The target is 2-hydroxy-3-oxopropionate reductase from Actinomycetes.

Target sequence: MGSALAAALLDRGHIPTVWNRGPDRGAGLVERGAHRAGTVAEAVRRSELIVTCLLRYASVRETLDPVAEELRGRTLVDLTTTTPDEARELGAWAAAHGIDYLNGAILATPPMIGAPGAQLFVSGPSAVHERSRPVLEAWAEIVYDGADPGAASLIDLAMLAAMYQMFAGLLHGAAMVASAGVRATDFAARAVPFVAAMVPHFAGDAAVIDGGDYTVPGQQSLHFSDLSDIIRASDQAGANSSTIRAVQALIAEQVALGFGDEGMARIYESLRRPEAGGDEAAEAVA

Starting minibinder: MKITRLGESDDNGIIIGLVETDDGLKIAIISDSEEIVVYFVEQLTDKYTYEELLEIAEEEIKKS

Structure prediction before any mutation:
């Protein structure tokens, strides 16, 4: 359960706290006095392939902007979590400085790096991908997502969006049952097998979305997917219901548009369009 | 696989791992996380533990 979450937290700077260096790992580099590695500029000058993995895109620019001339003619693979536009911006910057750039997004916890199941999405010039691949394969299975530098970032963040919302749903459920004295670990022991059994149903929803016919038999209609009882039970338990209310709003939008007899996959149509302005949307629905 | 530098950079808050493959490819791994750099270097070498990498890095620094 932790691999994709830990990878996301790693890319956002949270992994050291969650990941914990237990007593069996010993003292780290800094604690042992191994701090004479030189400058970033020196490291670049000594290297042909530069791999960056930093807290955020701003950190990448702060670190690399001062050494742009040293990077000229070298290969840069950035594994930092970025948005598609940030990756495109870094790609344009690299091209302007004569740097061979590849965007990467690693979907693995640090302990999973190098193990089966770890994936690294890459995007950018195919020649740079092919040249870098033998090194990158040490860390994960490589998936090439095409020439657009933003492509790997888009897919990575879409995967994380699914993961974070799944975790928020599970944590909400745990918060609800806490009012009855149920421990989070006891809730998880029951909830994990249930969620695992539900996950394959998304393949059916995806097929409905691609087919464009939300009336295909075998789906629960949006009328029967009303979440008011869950919201009411959350309120009675003193649990925060804001996440489930957001899901209810997506359902209610499609019902208000006349699609209440259609299946749950239909809420994809609300999600694929930009949210209407708050005041306008509230007035329309009300 | 040869580790030539592994540690904190003179540039504040940055950790650097410098590695040269048997074929002579020189690689810099640059991060604000010690754990990321060490795990990436660990997998490139494919045969050393975290503690062994720290010992190798300390010895290579002393030689330079």

All structures and binding outcomes described here were computed, and none was measured in an assay.

## Variant 1: E34->I

E34->I left the binder's predicted affinity about where it had started. In the binder's first helix, E34 had formed a salt bridge with target R21, packed against target G28 and L29, and hydrogen-bonded to the L29 backbone. Isoleucine, with no polar group on its side chain, found no lasting partner.

The binder also shifted. Its R5 and S9 lost hydrogen bonds to the target backbone and its K26 left target S47, while its Y39 and Y50 picked up target L9 and H14. Those gains may have offset the losses. The starting design was retained.

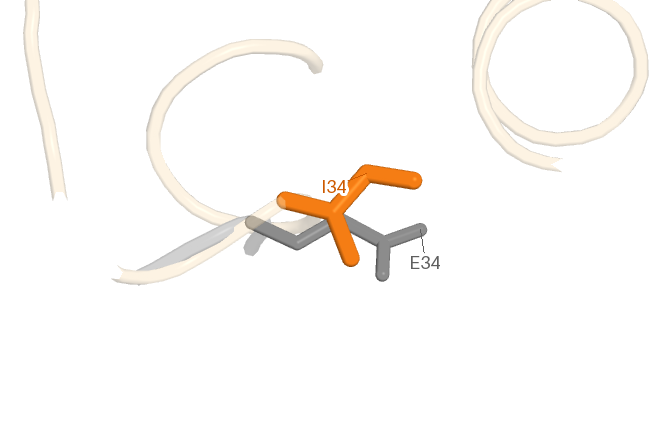
E34->I, with the old binder overlaid on the new pose and no target residue near enough to draw; close-ups show old side chains in gray, new ones in orange and target residues in blue. Dashes in these pictures mark polar contacts in a single prediction; the description keeps to bonds found in a majority of the models.

## Variant 2: L6->F + E8->K + D32->A

Variant L6->F + E8->K + D32->A had lower predicted affinity than the starting design. On the binder's first strand, phenylalanine touched target L29 just as leucine had. Lysine at position 8 still paired with the target backbone, now at R36 and A37 instead of A34 and A37, but gave up the glutamate's packing against V30 and H35. In the loop after the third strand, alanine kept contact with target L55 but lost L54 and the hydrogen bond to the L55 backbone.

The binder's first helix made some new contacts, apparently too little compensation. The cost could not be assigned to any one substitution, and none was kept.

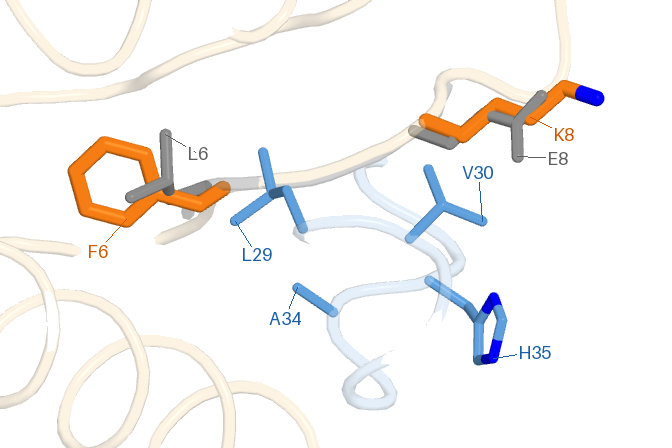
E8->K and L6->F beside target L29, V30, A34 and H35.

## Variant 3: E60->M

Introduced into this binder, E60->M was a predicted improvement for binding. Position 60 lies in the second helix, and neither side chain made a stable contact with the target, so the interface offered no explanation. Methionine suits helices and removes a negative charge from a glutamate-rich stretch, which might have helped the binder's own fold. This became the best design so far, and all later variants carried M60.

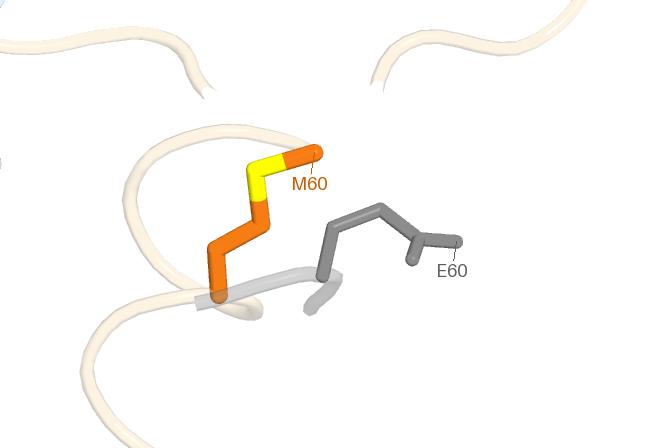
E60->M, with no target residue near enough to draw.

## Variant 4: F40->H + E58->V + I61->T

F40->H + E58->V + I61->T was expected to lower affinity sharply, and the variant could not be placed reliably on the target. Binder F40 had projected from the first helix into a hydrophobic patch of target L79, I106 and W139, where the smaller, more polar histidine would probably fit less well. In the second helix, E58 had formed a salt bridge with target R32, which valine cannot make, and I61 had rested on target A34 and H35.

Valine and threonine are also beta-branched and relatively poor helix formers. Any of these changes could have contributed, and all were discarded.

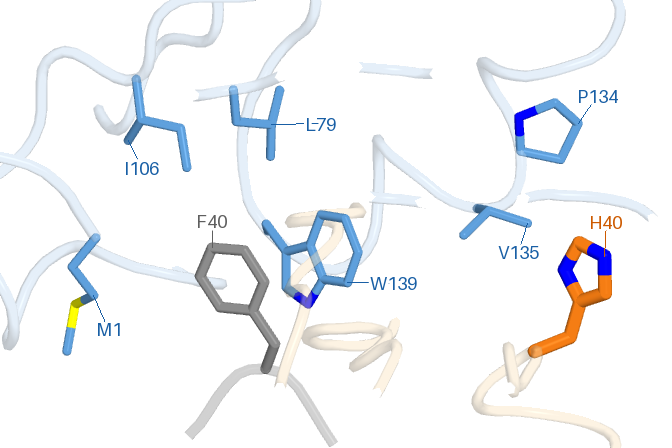
F40->H overlaid on the earlier pose, with target M1, L79, I106, P134, V135 and W139.

## Variant 5: K26->W + A28->W + S31->Y

K26->W + A28->W + S31->Y rendered the binder far weaker in prediction than the best design so far, with no dependable binding geometry. All three positions lie on the binder's third strand, which paired with the target strand running from L49 to C53. Binder K26 had backbone hydrogen bonds with target E48 and L49. Binder A28 paired with L49 and V51, its methyl group tucked against A43 and I50, and binder S31 hydrogen-bonded to the C53 backbone.

Strand pairing requires close approach, and these large aromatic rings plausibly prevented it, though their separate effects were unresolved. The variant was dropped.

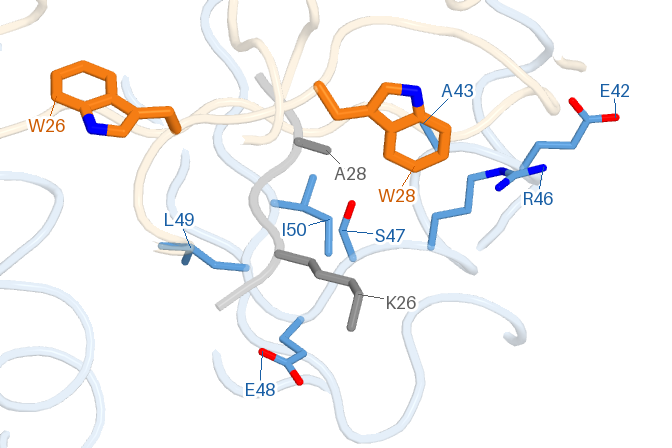
A28->W and K26->W overlaid on the earlier pose, with target E42, A43 and R46 through I50.

## Variant 6: K26->H

With K26->H alone, modelled affinity was far lower than that of the best design so far, and no convincing complex emerged. Besides pairing through its backbone, the lysine had lain against target R46 and S47. Histidine could in principle make the same backbone bonds, so the side chain seemed to matter. A shorter, mostly uncharged ring may be a poor replacement for a flexible, positive chain near target E48. Lysine stayed.

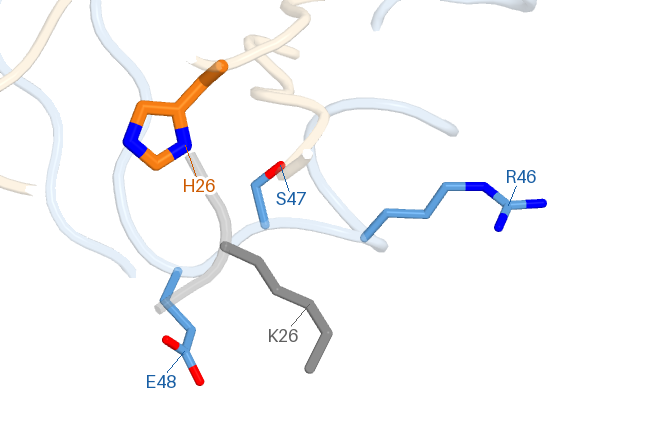
K26->H overlaid on the earlier pose, with target R46, S47 and E48.

## Variant 7: K26->E + E58->K + I61->L

K26->E + E58->K + I61->L was a major setback for predicted binding and left the binder's placement uncertain. The binder's position 26 now presented a negative charge near target E48, while position 58 presented a positive one to its former salt-bridge partner, target R32. Leucine was a milder change, reshaping the side chain that had touched target A34 and H35.

Repulsion was plausible at both charged sites, but losing K26 had already been enough for a similar result, so little could be concluded about the other two. None was carried forward.

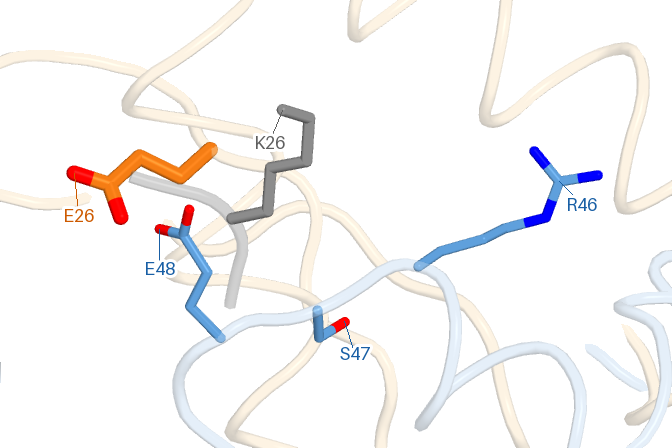
K26->E overlaid on the earlier pose, with target R46, S47 and E48.

## Variant 8: L6->I

L6->I in the binder was expected to reduce affinity greatly. Isoleucine still packed against target L29, but the pose moved, and binder E51 in the second helix lost its salt bridge with target R32. Bringing the side-chain branch closer to the backbone may have changed how the binder settled around the target helix bearing L29 and R32. The phenylalanine tried earlier had also preserved the L29 contact in a variant predicted to be weaker, suggesting that merely touching L29 was insufficient. Leucine was retained.

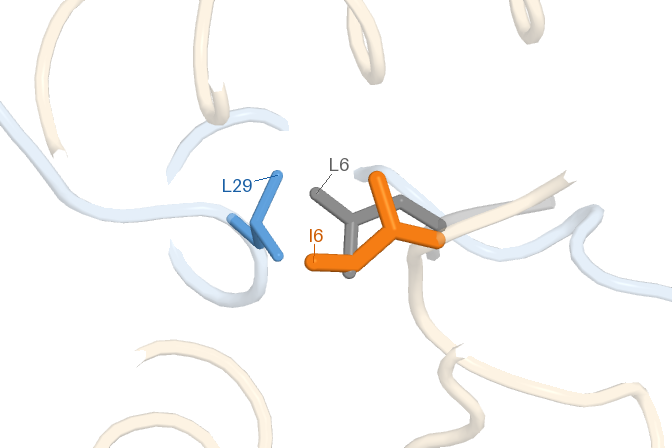
L6->I beside target L29.

## Variant 9: S64->N

S64->N made the binder much less potent in the model. The C-terminal serine had no persistent target contact, whereas asparagine packed against target R36. Meanwhile binder E8 lost its backbone hydrogen bonds with target A34 and R36 and its packing on H35. The new terminal contact may have come at the expense of the first strand's hold on the same target loop. The substitution was not kept.

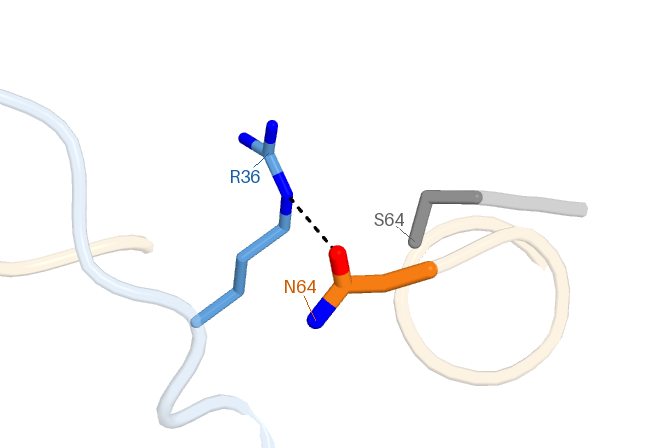
S64->N beside target R36.

## Variant 10: L6->I + I15->G + E35->V

Variant L6->I + I15->G + E35->V had much lower computed affinity than the best design so far and no trustworthy pose. Binder L6 had packed on target L29. Binder I15, in the second strand, had only grazed target L29 and V30, and binder E35, in the first helix, had only brushed target V18.

Glycine could have loosened the strand and valine could have strained the helix, but L6->I had already caused a large predicted loss alone, so neither explanation was required. All three were set aside.

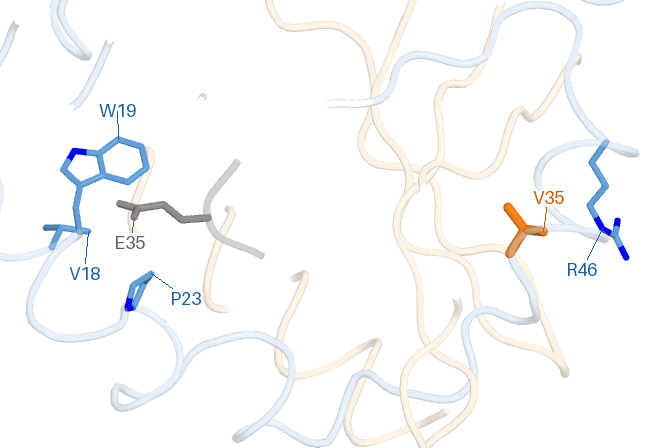
E35->V overlaid on the earlier pose, with target V18, W19, P23 and R46.

## Variant 11: D10->E

Introduced into this binder, D10->E was predicted to be a severe setback. In the loop after the first strand, aspartate had packed against target G38 and shared a backbone hydrogen bond with it. Glutamate kept the charge but held no consistent contact. The pose shifted, and binder E8 let go of target A34 and H35, although binder L44 gained target V135.

Aspartate often supports tight turns, and the extra methylene may have disturbed the loop's shape. D10 stayed.

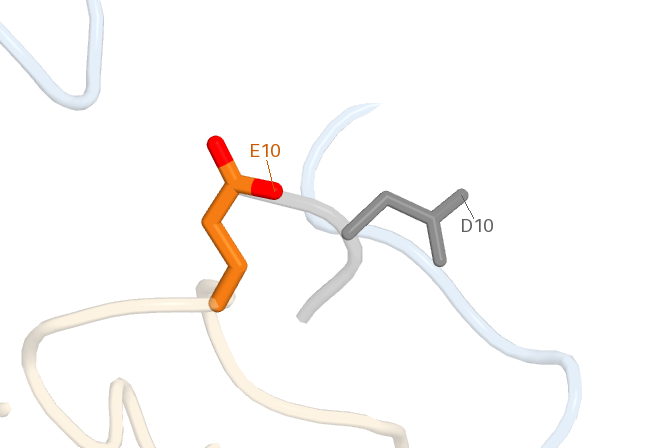
D10->E, with the old binder overlaid on the new pose and no target residue near enough to draw.

## Variant 12: L54->S

L54->S in the binder was expected to weaken binding substantially. From the second helix, leucine had covered target G28, L29 and R32, and the small, polar serine maintained none of those contacts. Binder E8 again lost target A34 and H35, and binder D11 lost target T39. The leucine's hydrophobic bulk probably helped seat this whole side of the binder, and it was retained.

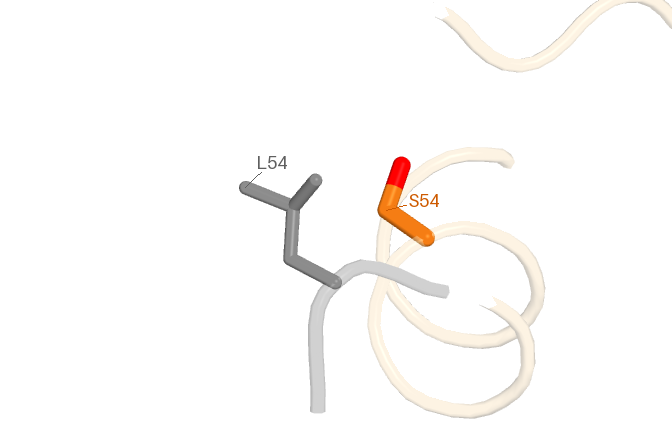
L54->S, with the old binder overlaid on the new pose and no target residue near enough to draw.

## Variant 13: K26->N

K26->N rendered the binder far less potent in prediction, again without a credible complex. Asparagine is short and neutral, so bulk alone could not explain the sensitivity of this position. Every replacement tried had removed both the lysine's positive charge and its long, flexible reach along target R46 and S47. Either might have supported the strand pairing at target E48 and L49. The best design so far was unchanged.

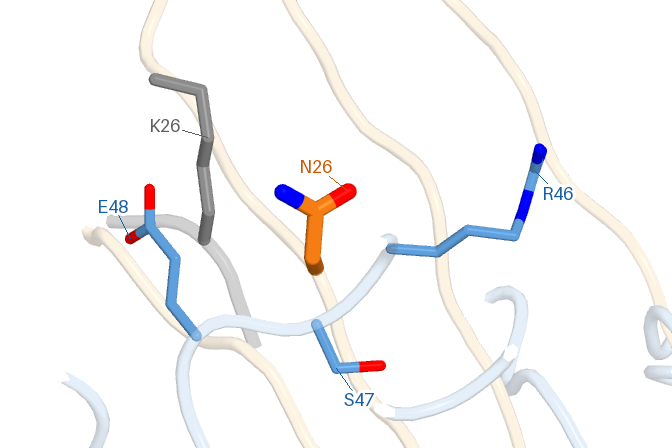
K26->N beside target R46, S47 and E48.

## Variant 14: I36->L + Q43->K + K63->E

Variant I36->L + Q43->K + K63->E had higher predicted affinity than the best design so far. In the binder's first helix, leucine at position 36 kept target C53 and exchanged target M1 for I15. Lysine at position 43 kept target I113 and exchanged W139 for G114. Position 63, in the second helix, had no lasting target contact before or after. Elsewhere, binder K26 lost target S47 and binder L54 lost target G28.

Leucine favors helices more than isoleucine does and may have suited this hydrophobic site better, while lysine's aliphatic stem could lie against I113. No substitution was tested separately, so the gain belonged to the set, and all three were kept.

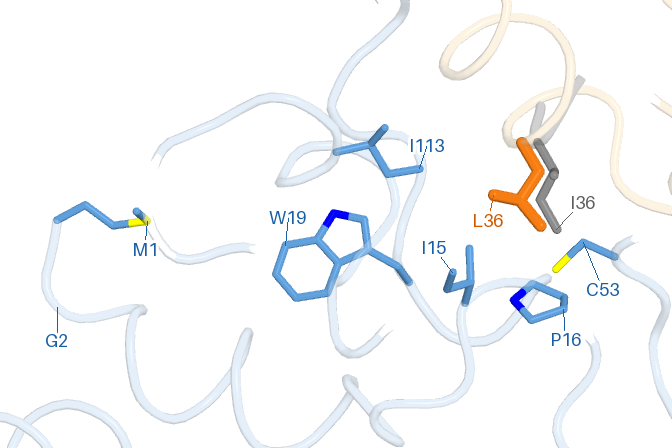
I36->L among target M1, G2, I15, P16, W19, C53 and I113.

## The resulting design

The best design overall carried I36->L + Q43->K + E60->M + K63->E. Its modelled interface was confident, and its predicted binding was far better than that of the start.

Final sequence: MKITRLGESDDNGIIIGLVETDDGLKIAIISDSEELVVYFVEKLTDKYTYEELLEIAEEMIKES

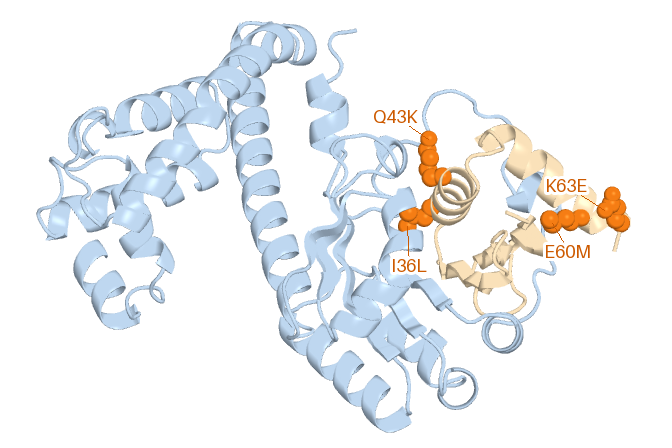
The final complex, with the target in pale blue, the binder in pale orange and side chains that differ from the start as orange spheres.

## What this target wants

The predictions favored a binder whose third strand paired with target E48 through C53, with lysine at position 26 and, less certainly, small residues at 28 and 31. They also favored keeping binder residues 8 to 11 against target A34 through V40, with the short aspartate at 10. Around target L29 and R32, leucine was preferred at binder positions 6 and 54, with E51 and E58 supplying salt bridges to R32.

On the first helix, the best model placed aromatic F40 against target L79, I113 and W139, hydrophobic L36 against I15 and C53, and long-chained K43 against I113, though none was tested alone. Binder position 34 tolerated isoleucine, and methionine was favored at 60 without a direct contact.

The predictions argued against replacing K26, crowding the paired strand, making position 54 small and polar, or swapping serine 64 for asparagine. They also warned against assuming that conservative substitutions were safe, since L6->I and D10->E each moved the pose and carried a large predicted cost.